# Designing a nanobody against a MoaD/ThiS family protein

Target, a MoaD/ThiS family protein from Ignisphaera: MQLKDMGKSLRININIYMDLAKKLGWKNIELVIDKEKTTFNEILSTVKDLKDAIINQLDDYIILINGLNIKLLKGLETEILGDTTIDIFPPAAGGINKH

Starting nanobody, numbered sequentially rather than by an antibody scheme: QVKLEESGGGLVQAGRSLRLSCAASEHLSSFALMGWFRQAPGKERESVAVIMISTGITSYADSVKGRFTISRDNAKKTLYLQMNSLKPEDTAVYYCAAKGYRNPHYDSWGQGTQVTVSS

In silico complex, binder last:
């Protein structure tokens, strides 16, 4: 019987909003990953209904990893090294014009 | 403990406007996300509008786009929801809520304000 290191799990919370939540039928999911690190791509692959809903239009969504937009990080390859909250919103309507 | 207090609800005729306010007991910059949520009888609470406090970026439910506007006044520690062209389907208790970016849940909630839209 192997003893596992109890300090290595990552707790990942994913909040989704608005019409994305309506489409998928949930608002929050918690993942516990038995790793010291992972990537956003790997997390997304674990939650197949979410992946299927957003992967082909990923740039249209606002995706925050502990408040940082993945576009300012490494996108799908963004590394997750500690307990993390991910917030995913449909495209914003209220900003100054987008160009 | 942080307090959020909503006001501005009431009974209004369809097509009219209301402005909801949410007064916070501390500076809004202590939060990362703030938003308006609503719950109609027999339905689950749903997100209506959310604002990212540091950037001012907003997101809205499709059902309210073009009619509702979320905004804030940092000096007054107040979040607003301007609701124009109200419909009977907008009838609900409206809640203000806030969280930090690392917090998995909204853990600061107001007690709610009733909005009733008559046809």
């Amino acid at each position: 019987m192997q003893l596992k290191d109890m300090g290595k799990s990552l707790r990942i919370n994913i909040n989704i909003y608005m019409d994305l939540a309506k489409k998928l039928g949930w608002k929050n999911i918690e993942l516990v990953i038995d790793k010291e690190k992972t990537t956003f791509n790997e997390i997304l692959s674990t939650v197949k209904d979410l992946k299927d809903a957003i992967i082909n239009q990923l740039d249209d969504y606002i995706i925050l990893i502990n408040g940082l937009n993945i576009k300012l990080l490494k996108g799908l390859e963004t590394e997750i090294l500690g307990d993390t909250t991910i917030d995913i919103f449909p495209p914003a309507a209220g900003g100054i014009n987008k160009h | 403990q942080v307090k959020l207090e909503e006001s501005g609800g009431g009974l209004v005729q369809a097509g009219r406007s209301l402005r909801l306010s949410c007064a916070a007991s501390e500076h809004l910059s202590s939060f990362a996300l703030m938003g308006w949520f609503r719950q109609a009888p027999g339905k689950e609470r749903e997100s209506v509008a959310v604002i990212m406090i540091s950037t001012g970026i907003t997101s809205y439910a499709d059902s309210v786009k073009g009619r509702f506007t979320i905004s804030r006044d940092n000096a007054k520690k107040t979040l607003y929801l301007q609701m124009n062209s109200l419909k009977p389907e907008d009838t609900a208790v409206y809640y203000c809520a806030a969280k930090g970016y690392r917090n998995p849940h909204y853990d600061s909630w107001g007690q709610g304000t009733q909005v009733t839209v008559s046809s």

All structures and binding effects here come from a computer model, and none has been measured.

## T58K, S59D and N103I

In the binder's CDR2, Thr58 grazes target Ala92 and Ser59 rests on target Phe89, while Asn103 in CDR3 brushes target Thr85. Set against the starting design, this variant's predicted binding is far inferior. The model cannot place it reliably. One possible cause is that a charged aspartate sits poorly against an aromatic ring. The starting sequence remains the working design.

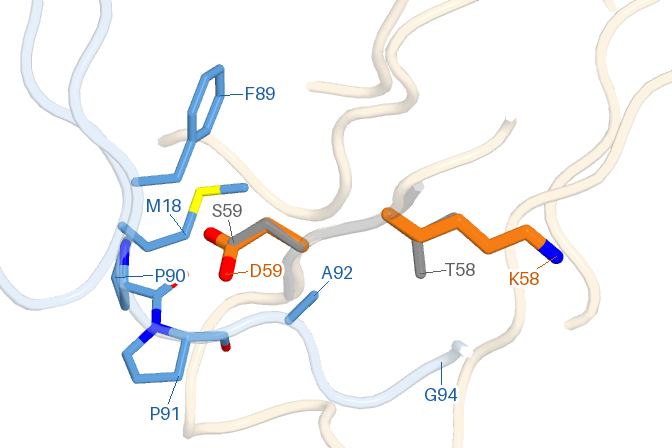
S59D and T58K laid onto the earlier pose near target Phe89 and Ala92, with old side chains gray, new ones orange and target residues blue. The close-ups each come from a single predicted structure, whose polar contacts are dashed; the description keeps to bonds found in a majority of the models.

## K99Y, P104H and Y106M

These CDR3 mutations replace Lys99, which forms a salt bridge with target Asp87; Pro104, which contacts target Asn13 and Asn15; and Tyr106, which stacks against target Tyr17 and hydrogen-bonds to it. Of the two designs, the working design is the better predicted binder by far. No dependable pose emerges, perhaps partly because tyrosine cannot offset the charge on Asp87.

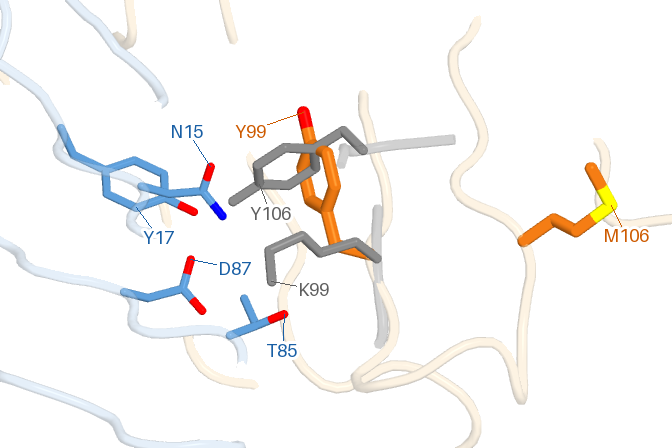
K99Y and Y106M laid onto the earlier pose beside target Asp87 and Tyr17.

## L33W, R102N and Y106L

Leu33 in CDR1 lies against target Asp87 and Phe89. Arg102 contacts target Asn66 and Thr85, and Tyr106 engages target Tyr17. Here the takeaway is that predicted binding improves, and this variant becomes the working design.

Trp33 keeps leucine's partners and also reaches target Tyr17 and Leu64, while Asn102 and Leu106 make no lasting contact. The neighbors adjust: binder Ala32 meets target Gly67, and framework Phe37 and Ser47 settle against Tyr17. Binder Val50, Ser59 and Tyr101 each give up a packing contact. The broad indole ring probably covers this largely hydrophobic patch better than leucine, although the gain belongs to the three mutations together.

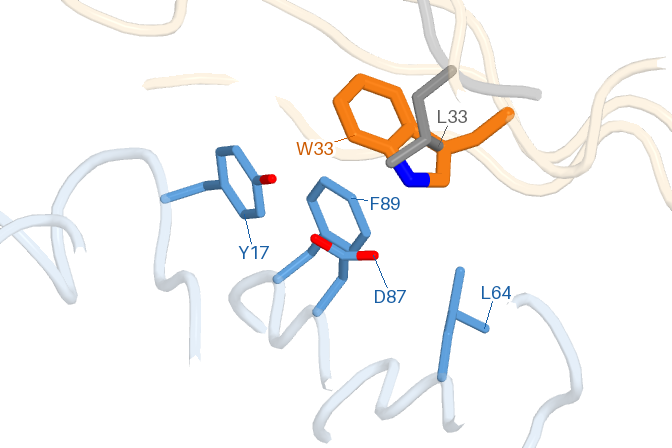
L33W among target Tyr17, Leu64, Asp87 and Phe89.

## T58S, S59K and G100A

In the new working design, Ser59 hydrogen-bonds to the backbone of target Pro90. Thr58 lightly touches target Ile62 and Ala92, and Gly100 grazes target Gly67. The variant is predicted to underperform the working design badly. Ser58 and Ala100 hold no contact, Lys59 lies against target Met18 and Ile62, and binder Asn103 loses a hydrogen bond to target Thr85. Trading serine's short hydrogen bond for a charge among nonpolar side chains is a plausible cost.

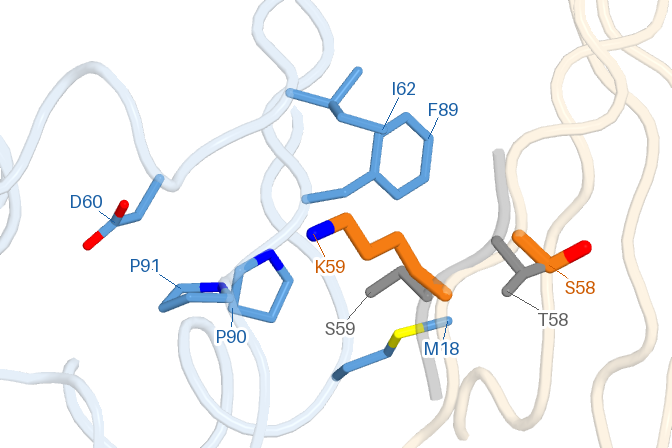
S59K and T58S near target Met18, Ile62 and Pro90.

## I57T, N102E and N103G

Ile57 in CDR2 leans on target Ile62, and Asn102 has no regular partner. Asn103 rests on target Thr84 and hydrogen-bonds to Thr85. Predicted affinity shows no real departure from the working design, which stays. Thr57 and Glu102 only skim target Ile62 and Asn66, respectively, while Gly103 bonds to Thr85 through its backbone. None of the three original side chains appears essential.

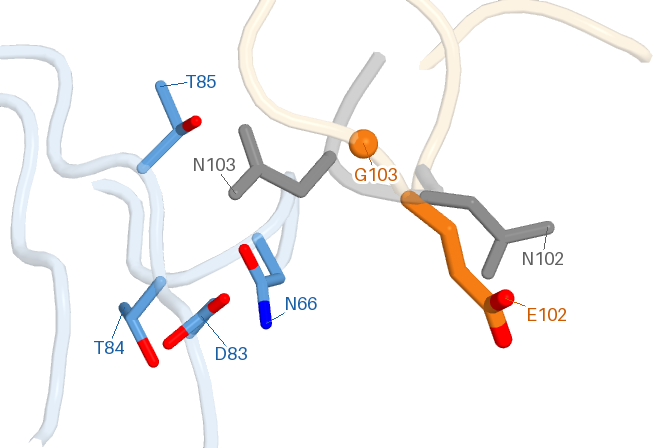
N103G and N102E near target Asn66, Thr84 and Thr85.

## W33V and N103E

Trp33 spans target Tyr17, Leu64, Asp87 and Phe89, and Asn103 sits at target Thr84 and Thr85. With these mutations, the nanobody is expected to be a much poorer binder. It finds no reliable pose. Valine is hydrophobic but probably too short to span the patch, and the new charge at 103 may add to the cost.

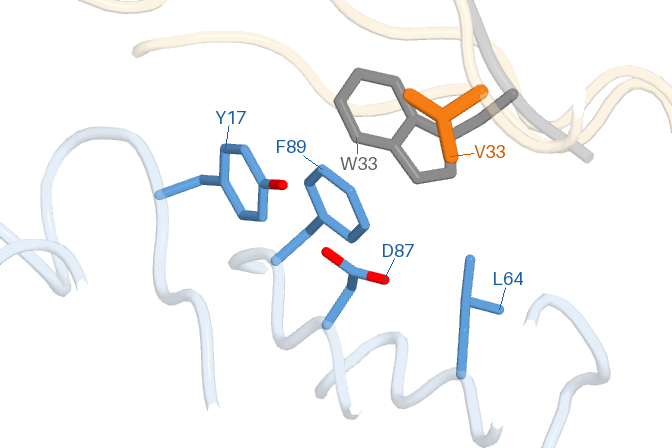
W33V beside target Tyr17, Leu64, Asp87 and Phe89.

## W33I and T55R

The same tryptophan changes, now along with Thr55, a CDR2 residue with no steady hold on the target. Against the working design, modelled binding is far inferior, and the placement is uncertain. Since Thr55 has little contact to lose, suspicion falls on isoleucine, which lacks the indole's flat surface. An effect of the added arginine cannot be excluded.

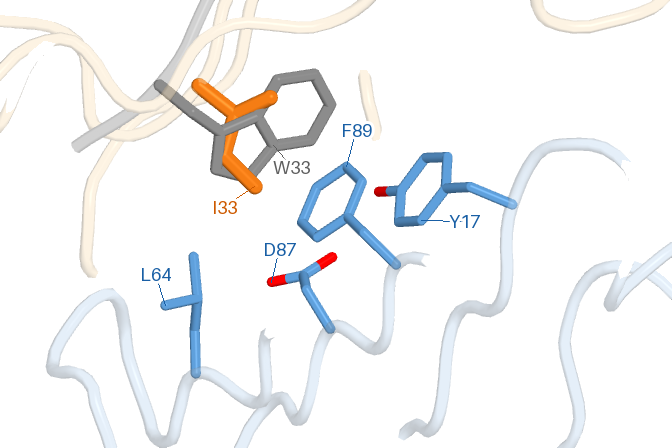
W33I beside target Tyr17, Leu64, Asp87 and Phe89.

## W33L, N102R and N103S

Two starting residues return, replacing Trp33 on the hydrophobic patch and the unengaged Asn102, while serine replaces Asn103 at target Thr85. The better predicted binder is the working design, by a wide margin.

Leu33 reaches target Tyr17 and Phe89 but misses Leu64 and Asp87, and Arg102 and Ser103 merely brush Thr85. Binder Ser59 and Pro104 regain earlier contacts, while Ala32, Ser47 and Tyr101 each lose one. This partial return to the starting interface suggests that tryptophan also helps position its neighbors.

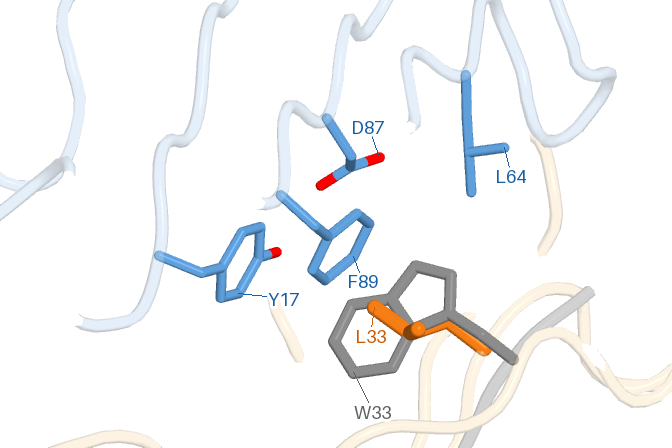
W33L among target Tyr17, Leu64, Asp87 and Phe89.

## V50K, I57F and S59T

All three sites lie in CDR2: Val50 sits against target Met18 and Phe89, Ile57 against target Ile62, and Ser59 at the backbone of target Pro90. Predicted binding deteriorates sharply, with no trustworthy pose. Threonine keeps a hydroxyl and phenylalanine stays nonpolar, so the likeliest problem is burying lysine's charge between a methionine and an aromatic ring.

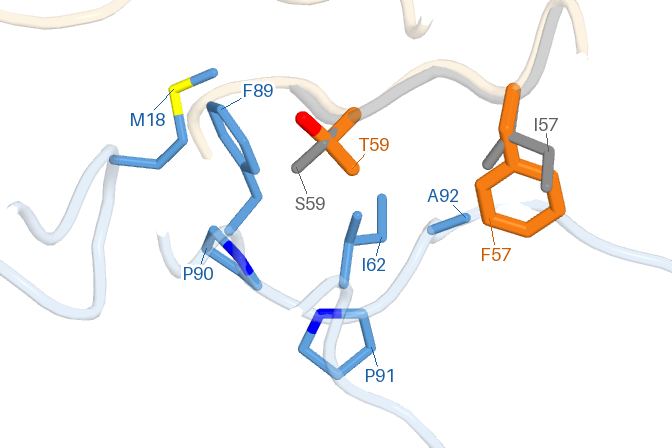
I57F and S59T laid onto the earlier pose near target Ile62, Phe89 and Pro90.

## I57V, G100A and Y101E

Ile57 contacts target Ile62, Gly100 skims target Gly67, and Tyr101 lies over target Gly67 and Leu68. In the model, this variant underperforms the working design. Val57 keeps its contact, but Ala100 and Glu101 make none that lasts, and binder Asn103 lets go of target Thr85. Glutamate may be a poor match for the nonpolar surface around Leu68.

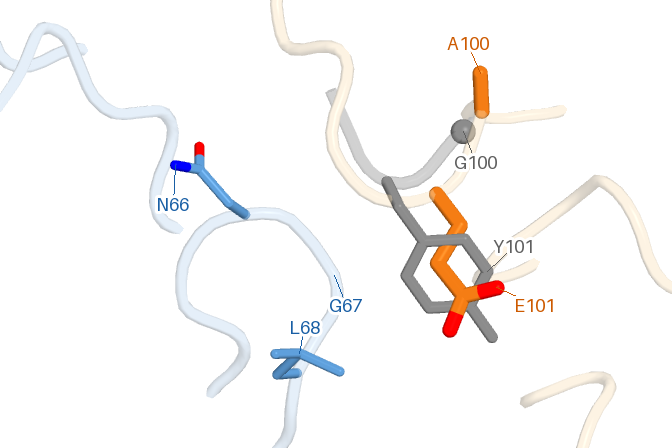
Y101E and G100A by target Asn66, Gly67 and Leu68.

## W33L, M52A and N103S

Met52 in CDR2 packs against target Ile62, Leu64 and Phe89, sharing the last two with Trp33. Asn103 bonds to target Thr85. Computed affinity declines steeply from the working design, and the model settles on no clear pose. Shrinking both large side chains probably leaves much of the hydrophobic patch uncovered.

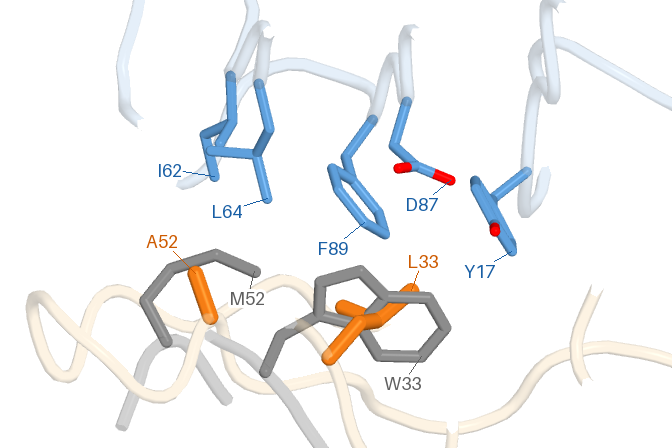
W33L and M52A near target Tyr17, Ile62, Leu64 and Phe89.

## S59K and Y101S

These mutations remove Ser59's hydroxyl from the backbone of target Pro90 and Tyr101's ring from target Gly67 and Leu68. The result is predicted to be a far poorer binder, and it cannot be placed with confidence. Both variants carrying Lys59 fare badly, which points toward that residue, though serine at 101 may contribute.

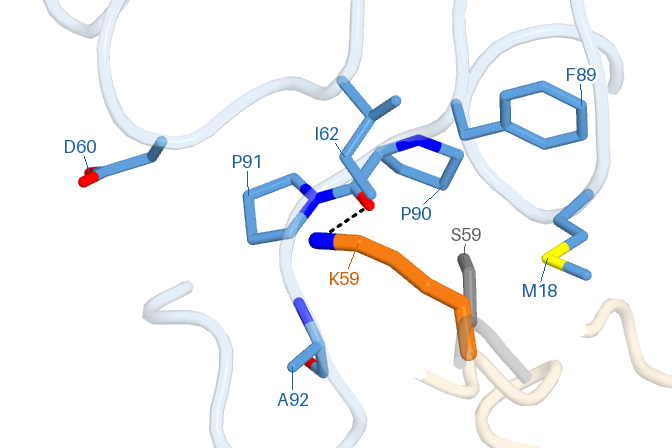
S59K near target Met18, Ile62 and Pro90.

## V50I, S59D and K99L

Val50 touches target Met18 and Phe89, and Ser59 bonds to target Pro90. In the working design, Lys99 only grazes target Asn15, Thr85 and Asp87. The variant's predicted binding is far inferior.

The nanobody adopts a different pose. Ile50 adds target Tyr17 to its contacts, Asp59 meets Met18, and Leu99 lands on target Ile62, Leu64 and Phe89. Leucine may be drawing CDR3 onto the patch that Trp33 and Met52 normally cover, so new hydrophobic contacts need not mean a better fit.

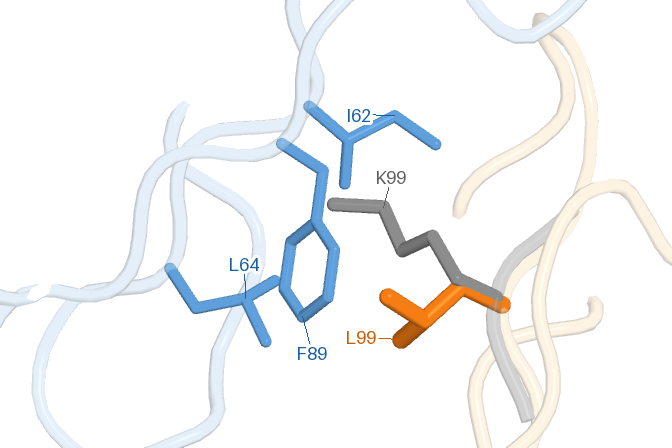
K99L with the earlier binder laid onto the new pose, near target Ile62, Leu64 and Phe89.

## M52A and N103S

Trp33 stays while Met52, on target Ile62, Leu64 and Phe89, and Asn103, on target Thr84 and Thr85, both shrink. The working design is much the better predicted binder. Ala52 makes no lasting contact, and Ser103 just brushes Thr85. Because a variant with glycine at 103 holds level, the lost methionine packing is the likelier explanation.

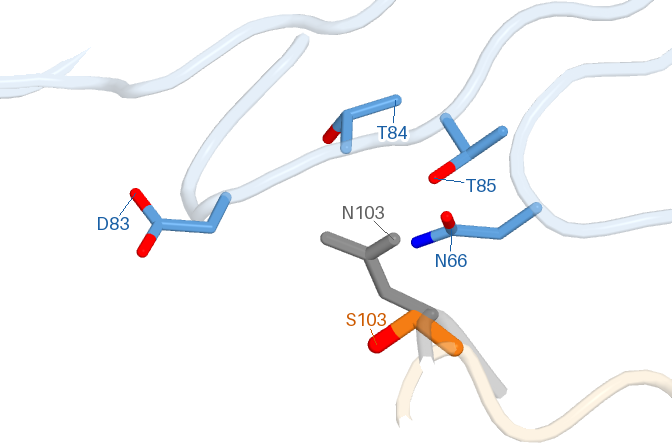
N103S near target Thr84 and Thr85.

## S59W, Y101N and N103H

Here the affected contacts are Ser59 with target Pro90, Tyr101 with target Gly67 and Leu68, and Asn103 with target Thr84 and Thr85. Modelled binding deteriorates greatly, and no convincing pose remains. Tryptophan may be too bulky for the space beside Pro90, but the CDR3 mutations cloud that reading.

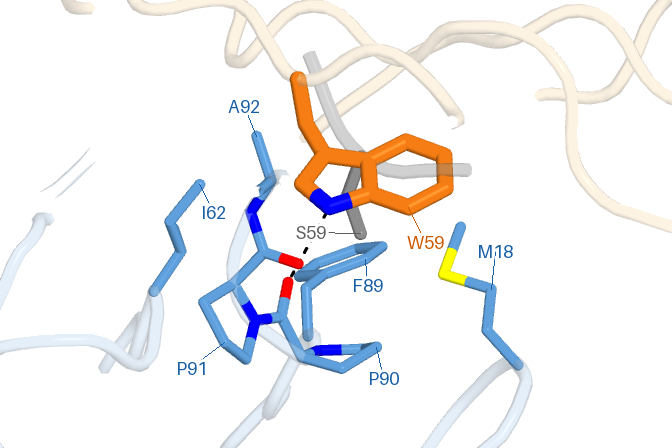
S59W near target Met18, Phe89 and Pro90.

## W33M and S59W

This pair takes the indole off the patch around target Phe89 and puts one where Ser59 bonds to target Pro90. The variant is predicted to fall far short of the working design, and its pose is unresolved. Flexible methionine may replace a rigid ring poorly, and an aromatic residue at 59 does not appear to compensate.

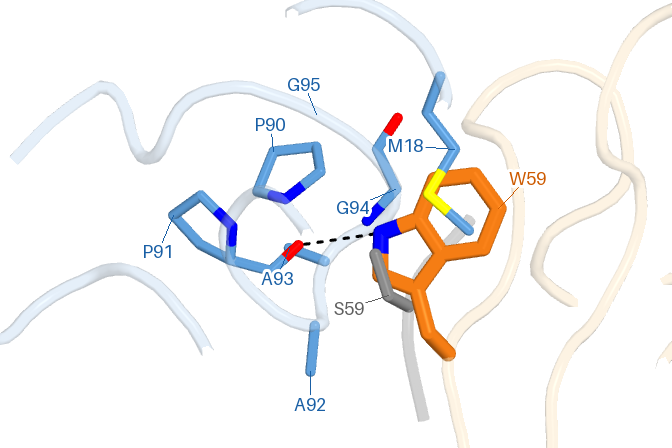
S59W near target Met18, Pro90, Pro91 and Ala92.

## I57M, G100L and Y101I

Ile57 rests on target Ile62, Gly100 grazes target Gly67, and Tyr101 covers target Gly67 and Leu68. Predicted affinity is about unchanged, so the working design stays.

Met57 still meets Ile62, while Leu100 and Ile101 find no steady partner. Binder Pro104 now reaches target Asn66, and His105 contacts target Thr84 and takes over the Thr85 hydrogen bond from Asn103. Trp33 loses target Leu64 and Asp87. The new CDR3 contacts may offset the losses, suggesting that this loop has more than one workable arrangement.

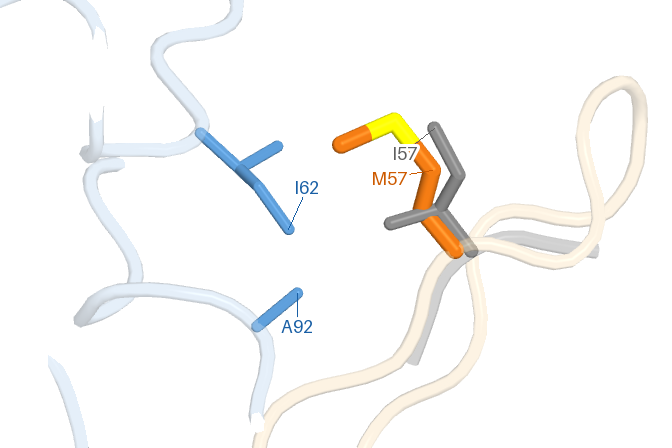
I57M beside target Ile62 and Ala92.

## W33L and N103S

This variant alters only Trp33, on the patch around target Phe89, and Asn103, at target Thr85. It is expected to be a much poorer binder than the working design, and it has no reliable pose. Keeping Met52 and Asn102 is thus not enough to rescue the pair. Leucine's smaller surface is the probable cause, although Ser103 accompanies every W33L variant.

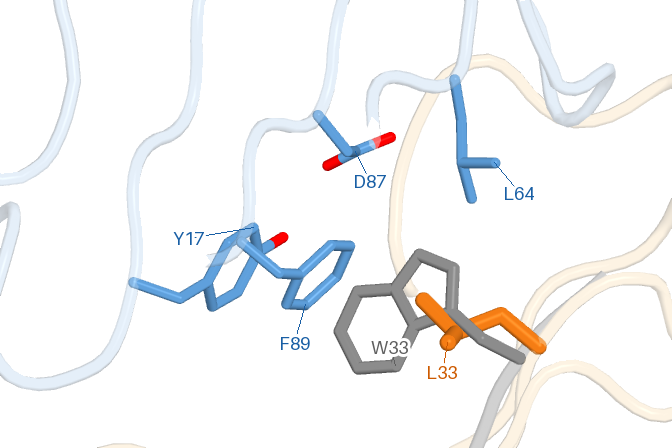
W33L beside target Tyr17, Leu64, Asp87 and Phe89.

## G56D and K99R

Gly56 in CDR2 has no steady target contact, and Lys99 only skims target Asn15, Thr85 and Asp87. Set against the working design, this variant's predicted binding is superior, and both mutations are kept.

Arg99 forms a salt bridge with Asp87, Asp56 remains unengaged, and binder Asn103 loses its bond to Thr85. Arginine's longer reach and broad guanidinium group probably pair better with the carboxylate, though neither mutation is tested alone.

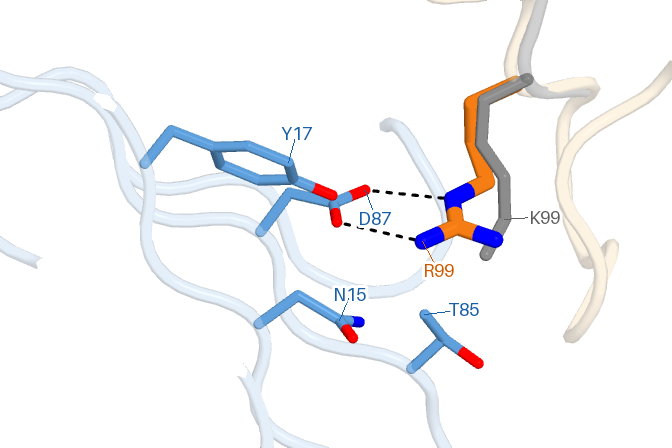
K99R near target Asn15, Tyr17, Thr85 and Asp87.

## The resulting design

The best design carries L33W, G56D, K99R, R102N and Y106L. It has a confidently modelled interface and is predicted to bind far better than the starting nanobody.

Its sequence: QVKLEESGGGLVQAGRSLRLSCAASEHLSSFAWMGWFRQAPGKERESVAVIMISTDITSYADSVKGRFTISRDNAKKTLYLQMNSLKPEDTAVYYCAARGYNNPHLDSWGQGTQVTVSS

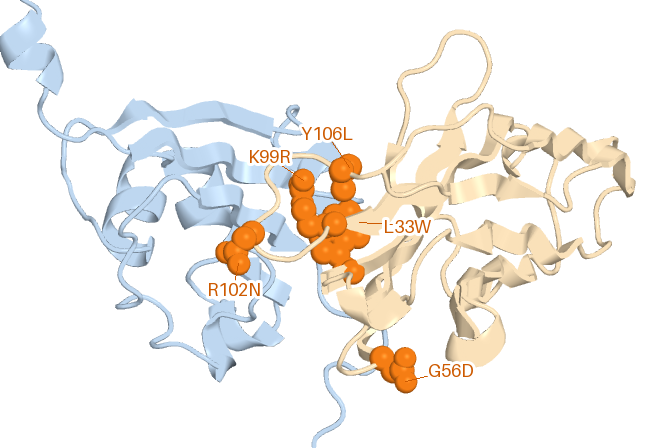
The whole final complex, with the target pale blue, the binder pale orange and side chains that differ from the start as orange spheres.

## What this target wants from a binder

The predictions favor broad coverage of target Tyr17, Met18, Ile62, Leu64 and Phe89. That means a large aromatic at binder position 33, a long hydrophobic side chain at 52 and a compact one at 50. Target Asp87, beside this patch, takes a salt bridge from Arg99 and a hydrogen bond from Trp33. At 59, the model favors serine, whose small hydroxyl can meet the backbone of target Pro90.

The framework also contributes, although it is never varied. Binder Glu44 and Glu46 pair with target Lys27 and Lys22, respectively, while Phe37, Ser47 and Ala61 pack around target Tyr17 and Met18. Binder positions 57 and 100 to 103 appear more adaptable, though variants with glutamate, serine or asparagine at 101 all lose ground.

Since mutations always come in groups, the warnings are inferences. The predictions argue against shrinking 33 or 52, burying a charge at 50, putting charge or bulk at 59, and removing the positive charge at 99.